Q: The target is a DUF3717 domain-containing protein from Burkholderiales.

Target sequence: MADITLTELEAAINYWRSVSPAAGDEMKLCREASALSRPYALMIVEHASSVSLTALDDAARSAWEAYQRHRG

Starting antibody Fv, numbered sequentially along each chain: VH: QVQLVQSGAEVKKPGASVKVSCKASGYIPDFDTINWMRQAPGQGLEWMGWIYLGNGKTTYADKFQGRVTFTLDTSISTAYMELSRLRSDDTAVYYCARGDVIEFQGGPIGDIWGQGTLVTVSS VL: DVVMTQSPLSLPVTLGQPASISCRSSQSLLDSYGRTFLHWYLQKPGQSPQLLIYLVSNRFSGVPDRFSGSGSGTDFTLKISRVEAEDVGVYYCMQNLNRRWTFGQGTKLEIK

A: All structures and outcomes here are computed predictions, not experimental measurements.

Q: What does the first trial, heavy-chain F31Q + I102M, do?

A: It ranks worse than the start, which remains the parent, the best design so far. Phe31 packs on target Leu29, Ser34, Ser37 and Arg38, and Ile102 on target Ser37, Tyr40 and Ala41. The variant cannot be placed reliably. Lost hydrophobic fit is plausible, but neither mutation can be singled out.

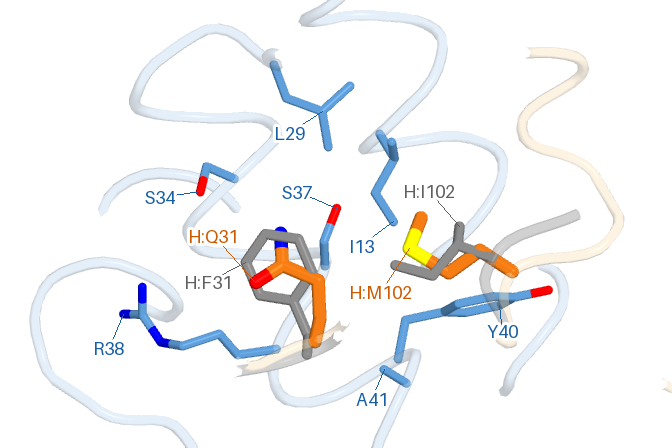
Heavy-chain F31Q + I102M, with old side chains gray, new ones orange, and target residues, including Leu29, Arg38 and Tyr40, blue. Dashes in these pictures mark polar contacts in a single prediction; the text goes by what most predictions agree on, which may be fewer bonds.

Q: What about light-chain R35S?

A: It is predicted to be harmless, with no gain, so the parent stays. Neither arginine nor serine makes steady contact with the target in this pose.

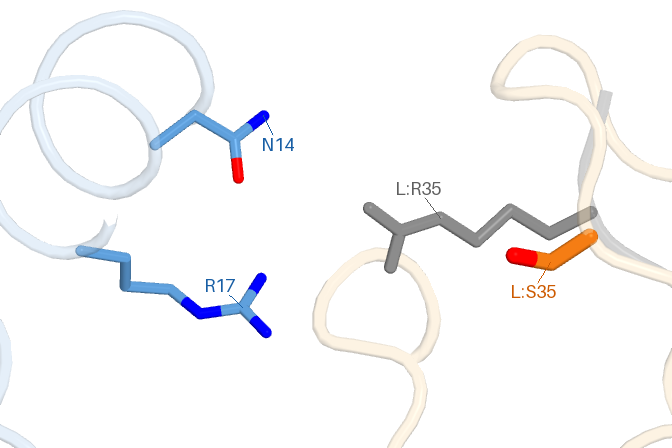
Light-chain R35S with target Asn14 and Arg17.

Q: And heavy-chain D30Q?

A: This mutation is predicted to weaken binding. Asp30 packs against target Arg38 and forms a salt bridge with it. The variant's pose is uncertain, but neutral glutamine cannot supply that charge pairing, a likely reason for the loss.

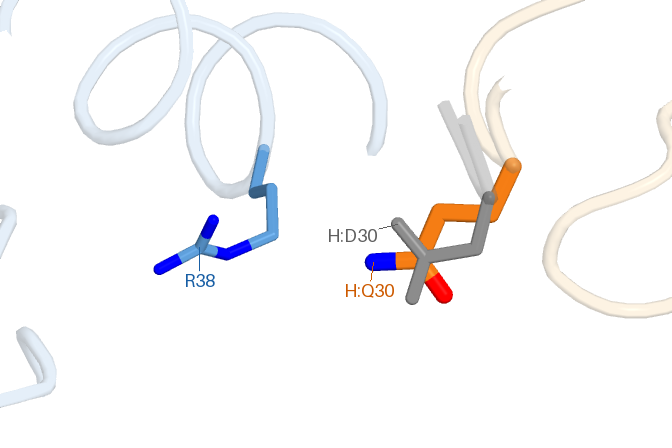
Heavy-chain D30Q with target Arg38.

Q: How does heavy-chain G106A fare?

A: It ranks about the same and is not kept. Gly106 has no consistent contact, whereas alanine grazes target Arg17. Heavy-chain Trp50 also gains packing on target Val45, without evident benefit.

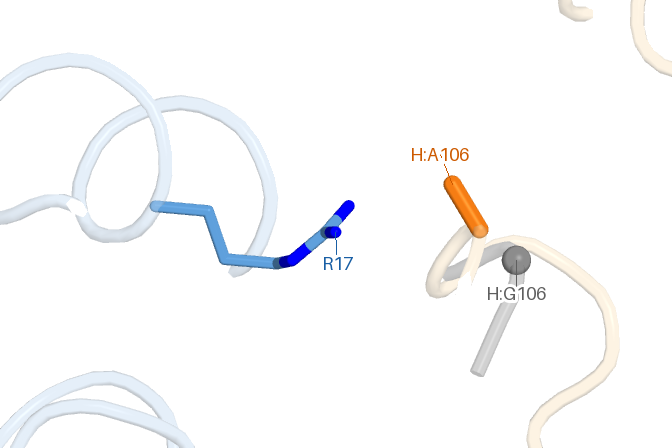
Heavy-chain G106A with target Arg17.

Q: What happens with heavy-chain F31L?

A: It comes out behind in the prediction. The phenylalanine ring lies across target Leu29, Ser34, Ser37 and Arg38, and no dependable pose emerges with leucine. Hydrophobicity alone seems insufficient: this patch may need a broad, flat ring.

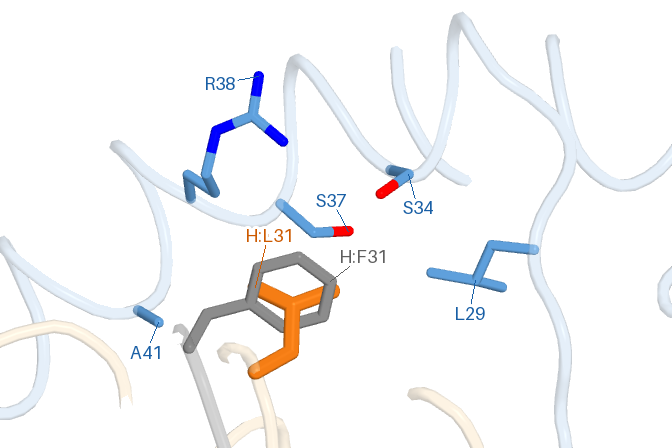
Heavy-chain F31L with target Leu29, Ser34, Ser37 and Arg38.

Q: And heavy-chain Q105T?

A: It comes out level, leaving the parent unchanged. Both side chains pack on target Arg17, and threonine's added backbone hydrogen bond to that residue brings no apparent advantage.

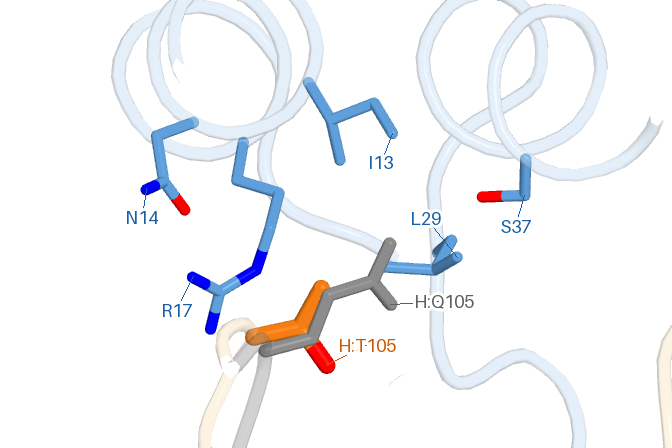
Heavy-chain Q105T with target Ile13, Asn14 and Arg17.

Q: What does heavy-chain Y52M + V101F do?

A: The pair is predicted to destabilize the complex. In the parent, Tyr52 rests on target Ala41 and Val45, and Val101 on target Ala41 and Ile44. Removing one ring or crowding in another could spoil the fit against this helix, but the new pose is too uncertain to tell.

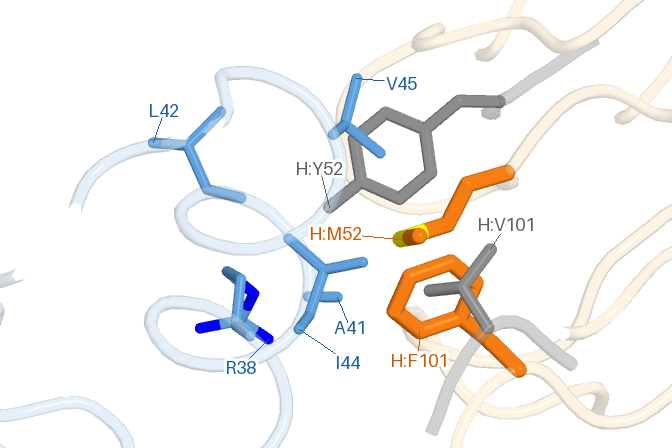
Heavy-chain Y52M + V101F with target Ala41, Ile44 and Val45.

Q: How about heavy-chain P108I + light-chain R99L?

A: This ranks far better and becomes the parent. Pro108 packs on target Met27, whereas Ile108 meets target Ile44 in a shifted pose. Leu99 keeps arginine's contact with target Ile44 and adds Val45 and His47. Covering this nonpolar patch with hydrophobic side chains probably helps, though the trial does not separate the mutations.

Elsewhere, heavy-chain Tyr27 gains packing and a backbone hydrogen bond with target Glu26, and heavy-chain Trp50 meets target Val45. Heavy-chain Asn55 loses its hydrogen bond to target Glu46, while heavy-chain Lys57 and Ile102 stop packing on target Val45 and Ala41, respectively.

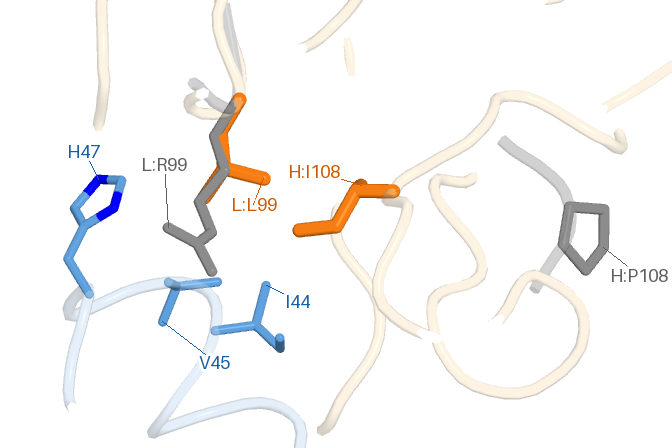
Heavy-chain P108I + light-chain R99L, the old binder overlaid on the new pose, with target Ile44, Val45 and His47.

Q: What does heavy-chain E103Q do?

A: It is predicted to strengthen binding and is carried forward. Glu103 forms a salt bridge with target Arg17, which glutamine only brushes, and heavy-chain Asp30 gains packing on target Arg38. These contacts do not readily explain why giving up a salt bridge helps.

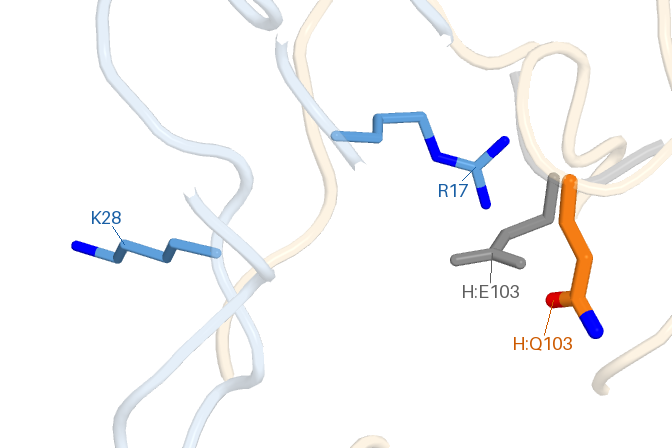
Heavy-chain E103Q with target Arg17 and Lys28.

Q: And heavy-chain W50V + Q105V?

A: Together they are predicted to be harmful. Trp50 packs on target Val45, but Val50 has no steady contact, and heavy-chain Tyr52 loses target Leu42. Val105 packs on target Glu10, where glutamine only skims Glu10 and Tyr40. Losing the large ring may be the cost, but so may placing a nonpolar group beside a charge.

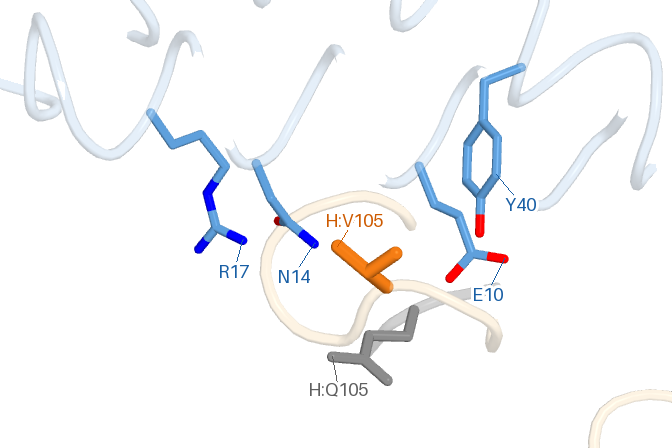
Heavy-chain Q105V with target Glu10, Asn14, Arg17 and Tyr40.

Q: How does heavy-chain I108F compare?

A: It comes out ahead in the prediction and is the new parent. Isoleucine packs only on target Ile44, while phenylalanine spans Ala41, Ile44 and Val45. Wider coverage of that hydrophobic helix face seems to outweigh light-chain Leu99 losing target His47.

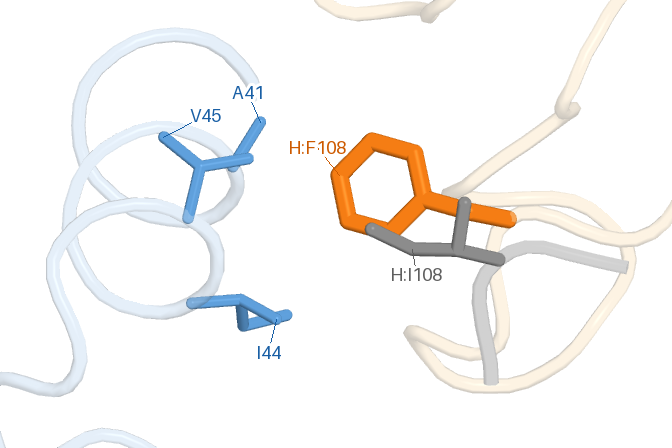
Heavy-chain I108F with target Ala41, Ile44 and Val45.

Q: What about heavy-chain Y52V?

A: It ranks far worse. Tyrosine covers target Ala41, Leu42 and Val45, whereas valine, apparently too short, hardly reaches Val45. Heavy-chain Lys57 also loses its hydrogen bond to the backbone of target Val45. New packing of heavy-chain Phe31 on target Ala41 and a backbone hydrogen bond from heavy-chain Gln105 to target Tyr40 do not compensate.

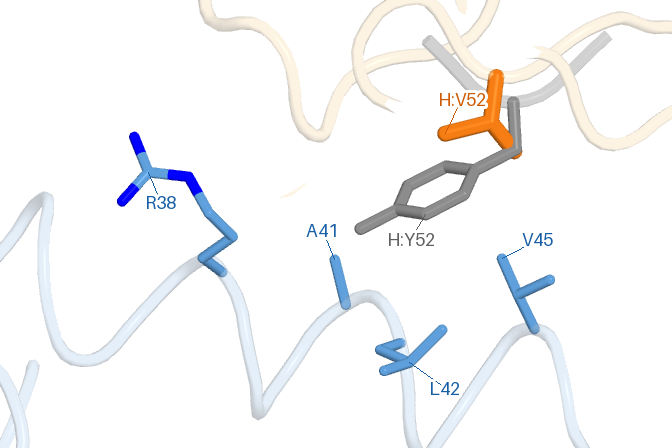
Heavy-chain Y52V with target Ala41, Leu42 and Val45.

Q: What comes of heavy-chain G26H + D30Y?

A: The combination is predicted to weaken binding. His26 packs on target Glu26, which glycine only grazes, but heavy-chain Tyr27 loses its backbone hydrogen bond there. Tyr30 keeps aspartate's packing on target Arg38 without the salt bridge. As with D30Q, the missing charge may matter, although either mutation could contribute.

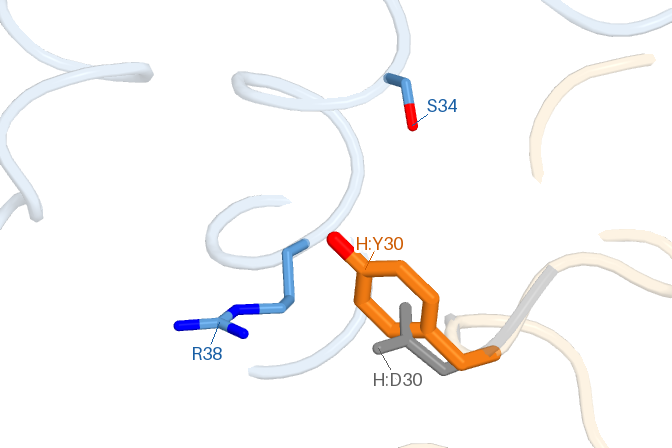
Heavy-chain D30Y with target Ser34 and Arg38.

Q: And heavy-chain F108W?

A: Tryptophan ranks worse, so Phe108 stays. Both rings contact target Ala41, Ile44 and Val45, but with tryptophan, heavy-chain Val101 loses target Ala41 and light-chain Leu99 loses target Val45. The bulkier ring probably displaces its neighbours without covering anything new.

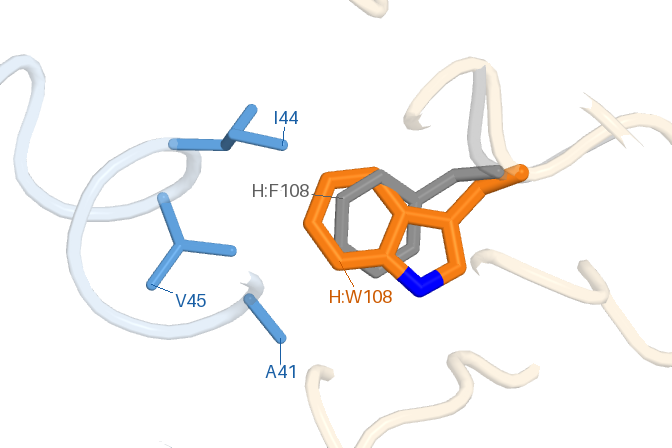
Heavy-chain F108W with target Ala41, Ile44 and Val45.

Q: How does heavy-chain Y52E + G106V fare?

A: It comes out far behind in the prediction. Of tyrosine's contacts, Glu52 retains only target Val45, and Val106 lacks glycine's backbone hydrogen bond to target Tyr40. Heavy-chain Lys57 loses its hydrogen bond to target Val45, and heavy-chain Phe108 leaves target Ala41, although heavy-chain Gln105 gains packing on target Glu10 and a hydrogen bond to Asn14. A charge likely suits the nonpolar patch poorly, but the glycine's replacement may also count.

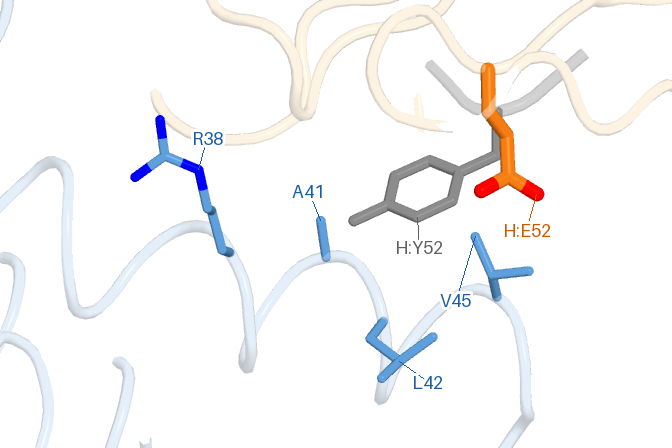
Heavy-chain Y52E with target Arg38, Ala41, Leu42 and Val45.

Q: Which design is best overall?

A: The one carrying heavy-chain E103Q + P108F and light-chain R99L. It ranks far better than the start, with a confidently predicted interface.

Its sequence: VH: QVQLVQSGAEVKKPGASVKVSCKASGYIPDFDTINWMRQAPGQGLEWMGWIYLGNGKTTYADKFQGRVTFTLDTSISTAYMELSRLRSDDTAVYYCARGDVIQFQGGFIGDIWGQGTLVTVSS VL: DVVMTQSPLSLPVTLGQPASISCRSSQSLLDSYGRTFLHWYLQKPGQSPQLLIYLVSNRFSGVPDRFSGSGSGTDFTLKISRVEAEDVGVYYCMQNLNLRWTFGQGTKLEIK

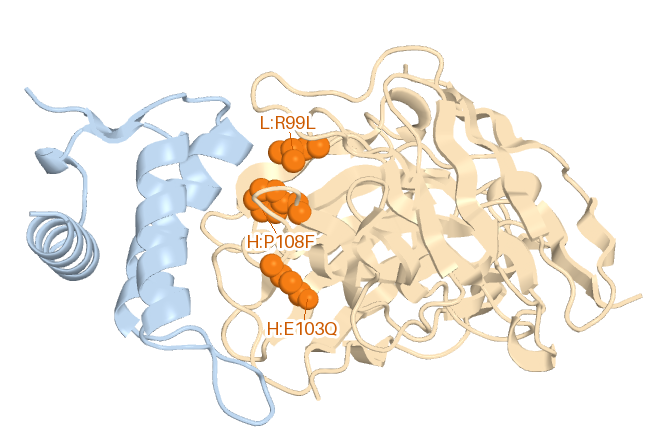
The whole final complex, target pale blue and binder pale orange, with side chains that differ from the start as orange spheres.

Q: What does this target want from a binder?

A: The predictions favor hydrophobic cover over target Ala41, Leu42, Ile44 and Val45. Heavy-chain Tyr52 and Phe108 supply rings there, supported by heavy-chain Trp50 and Val101 and light-chain Leu99, whose individual contributions are not isolated. Size matters: at heavy-chain position 108, phenylalanine ranks better than both isoleucine and tryptophan.

Around target Arg38, they favor an aromatic ring at heavy-chain position 31 and a negative charge at 30. Near target Arg17, however, neutral heavy-chain Gln103 is preferred to glutamate, beside hydrophobic heavy-chain Ile102, which packs on target Ile13, Leu29 and Tyr40.

They disfavor shrinking heavy-chain Tyr52 or Phe31, neutralizing heavy-chain Asp30 and overfilling heavy-chain position 108. Tolerance may also depend on pose. Light-chain Arg35 and heavy-chain Gly106 accept substitutions in the starting design, yet in the final one they make, respectively, a salt bridge with target Glu10 and a backbone hydrogen bond to target Tyr40, so they may no longer be free to change.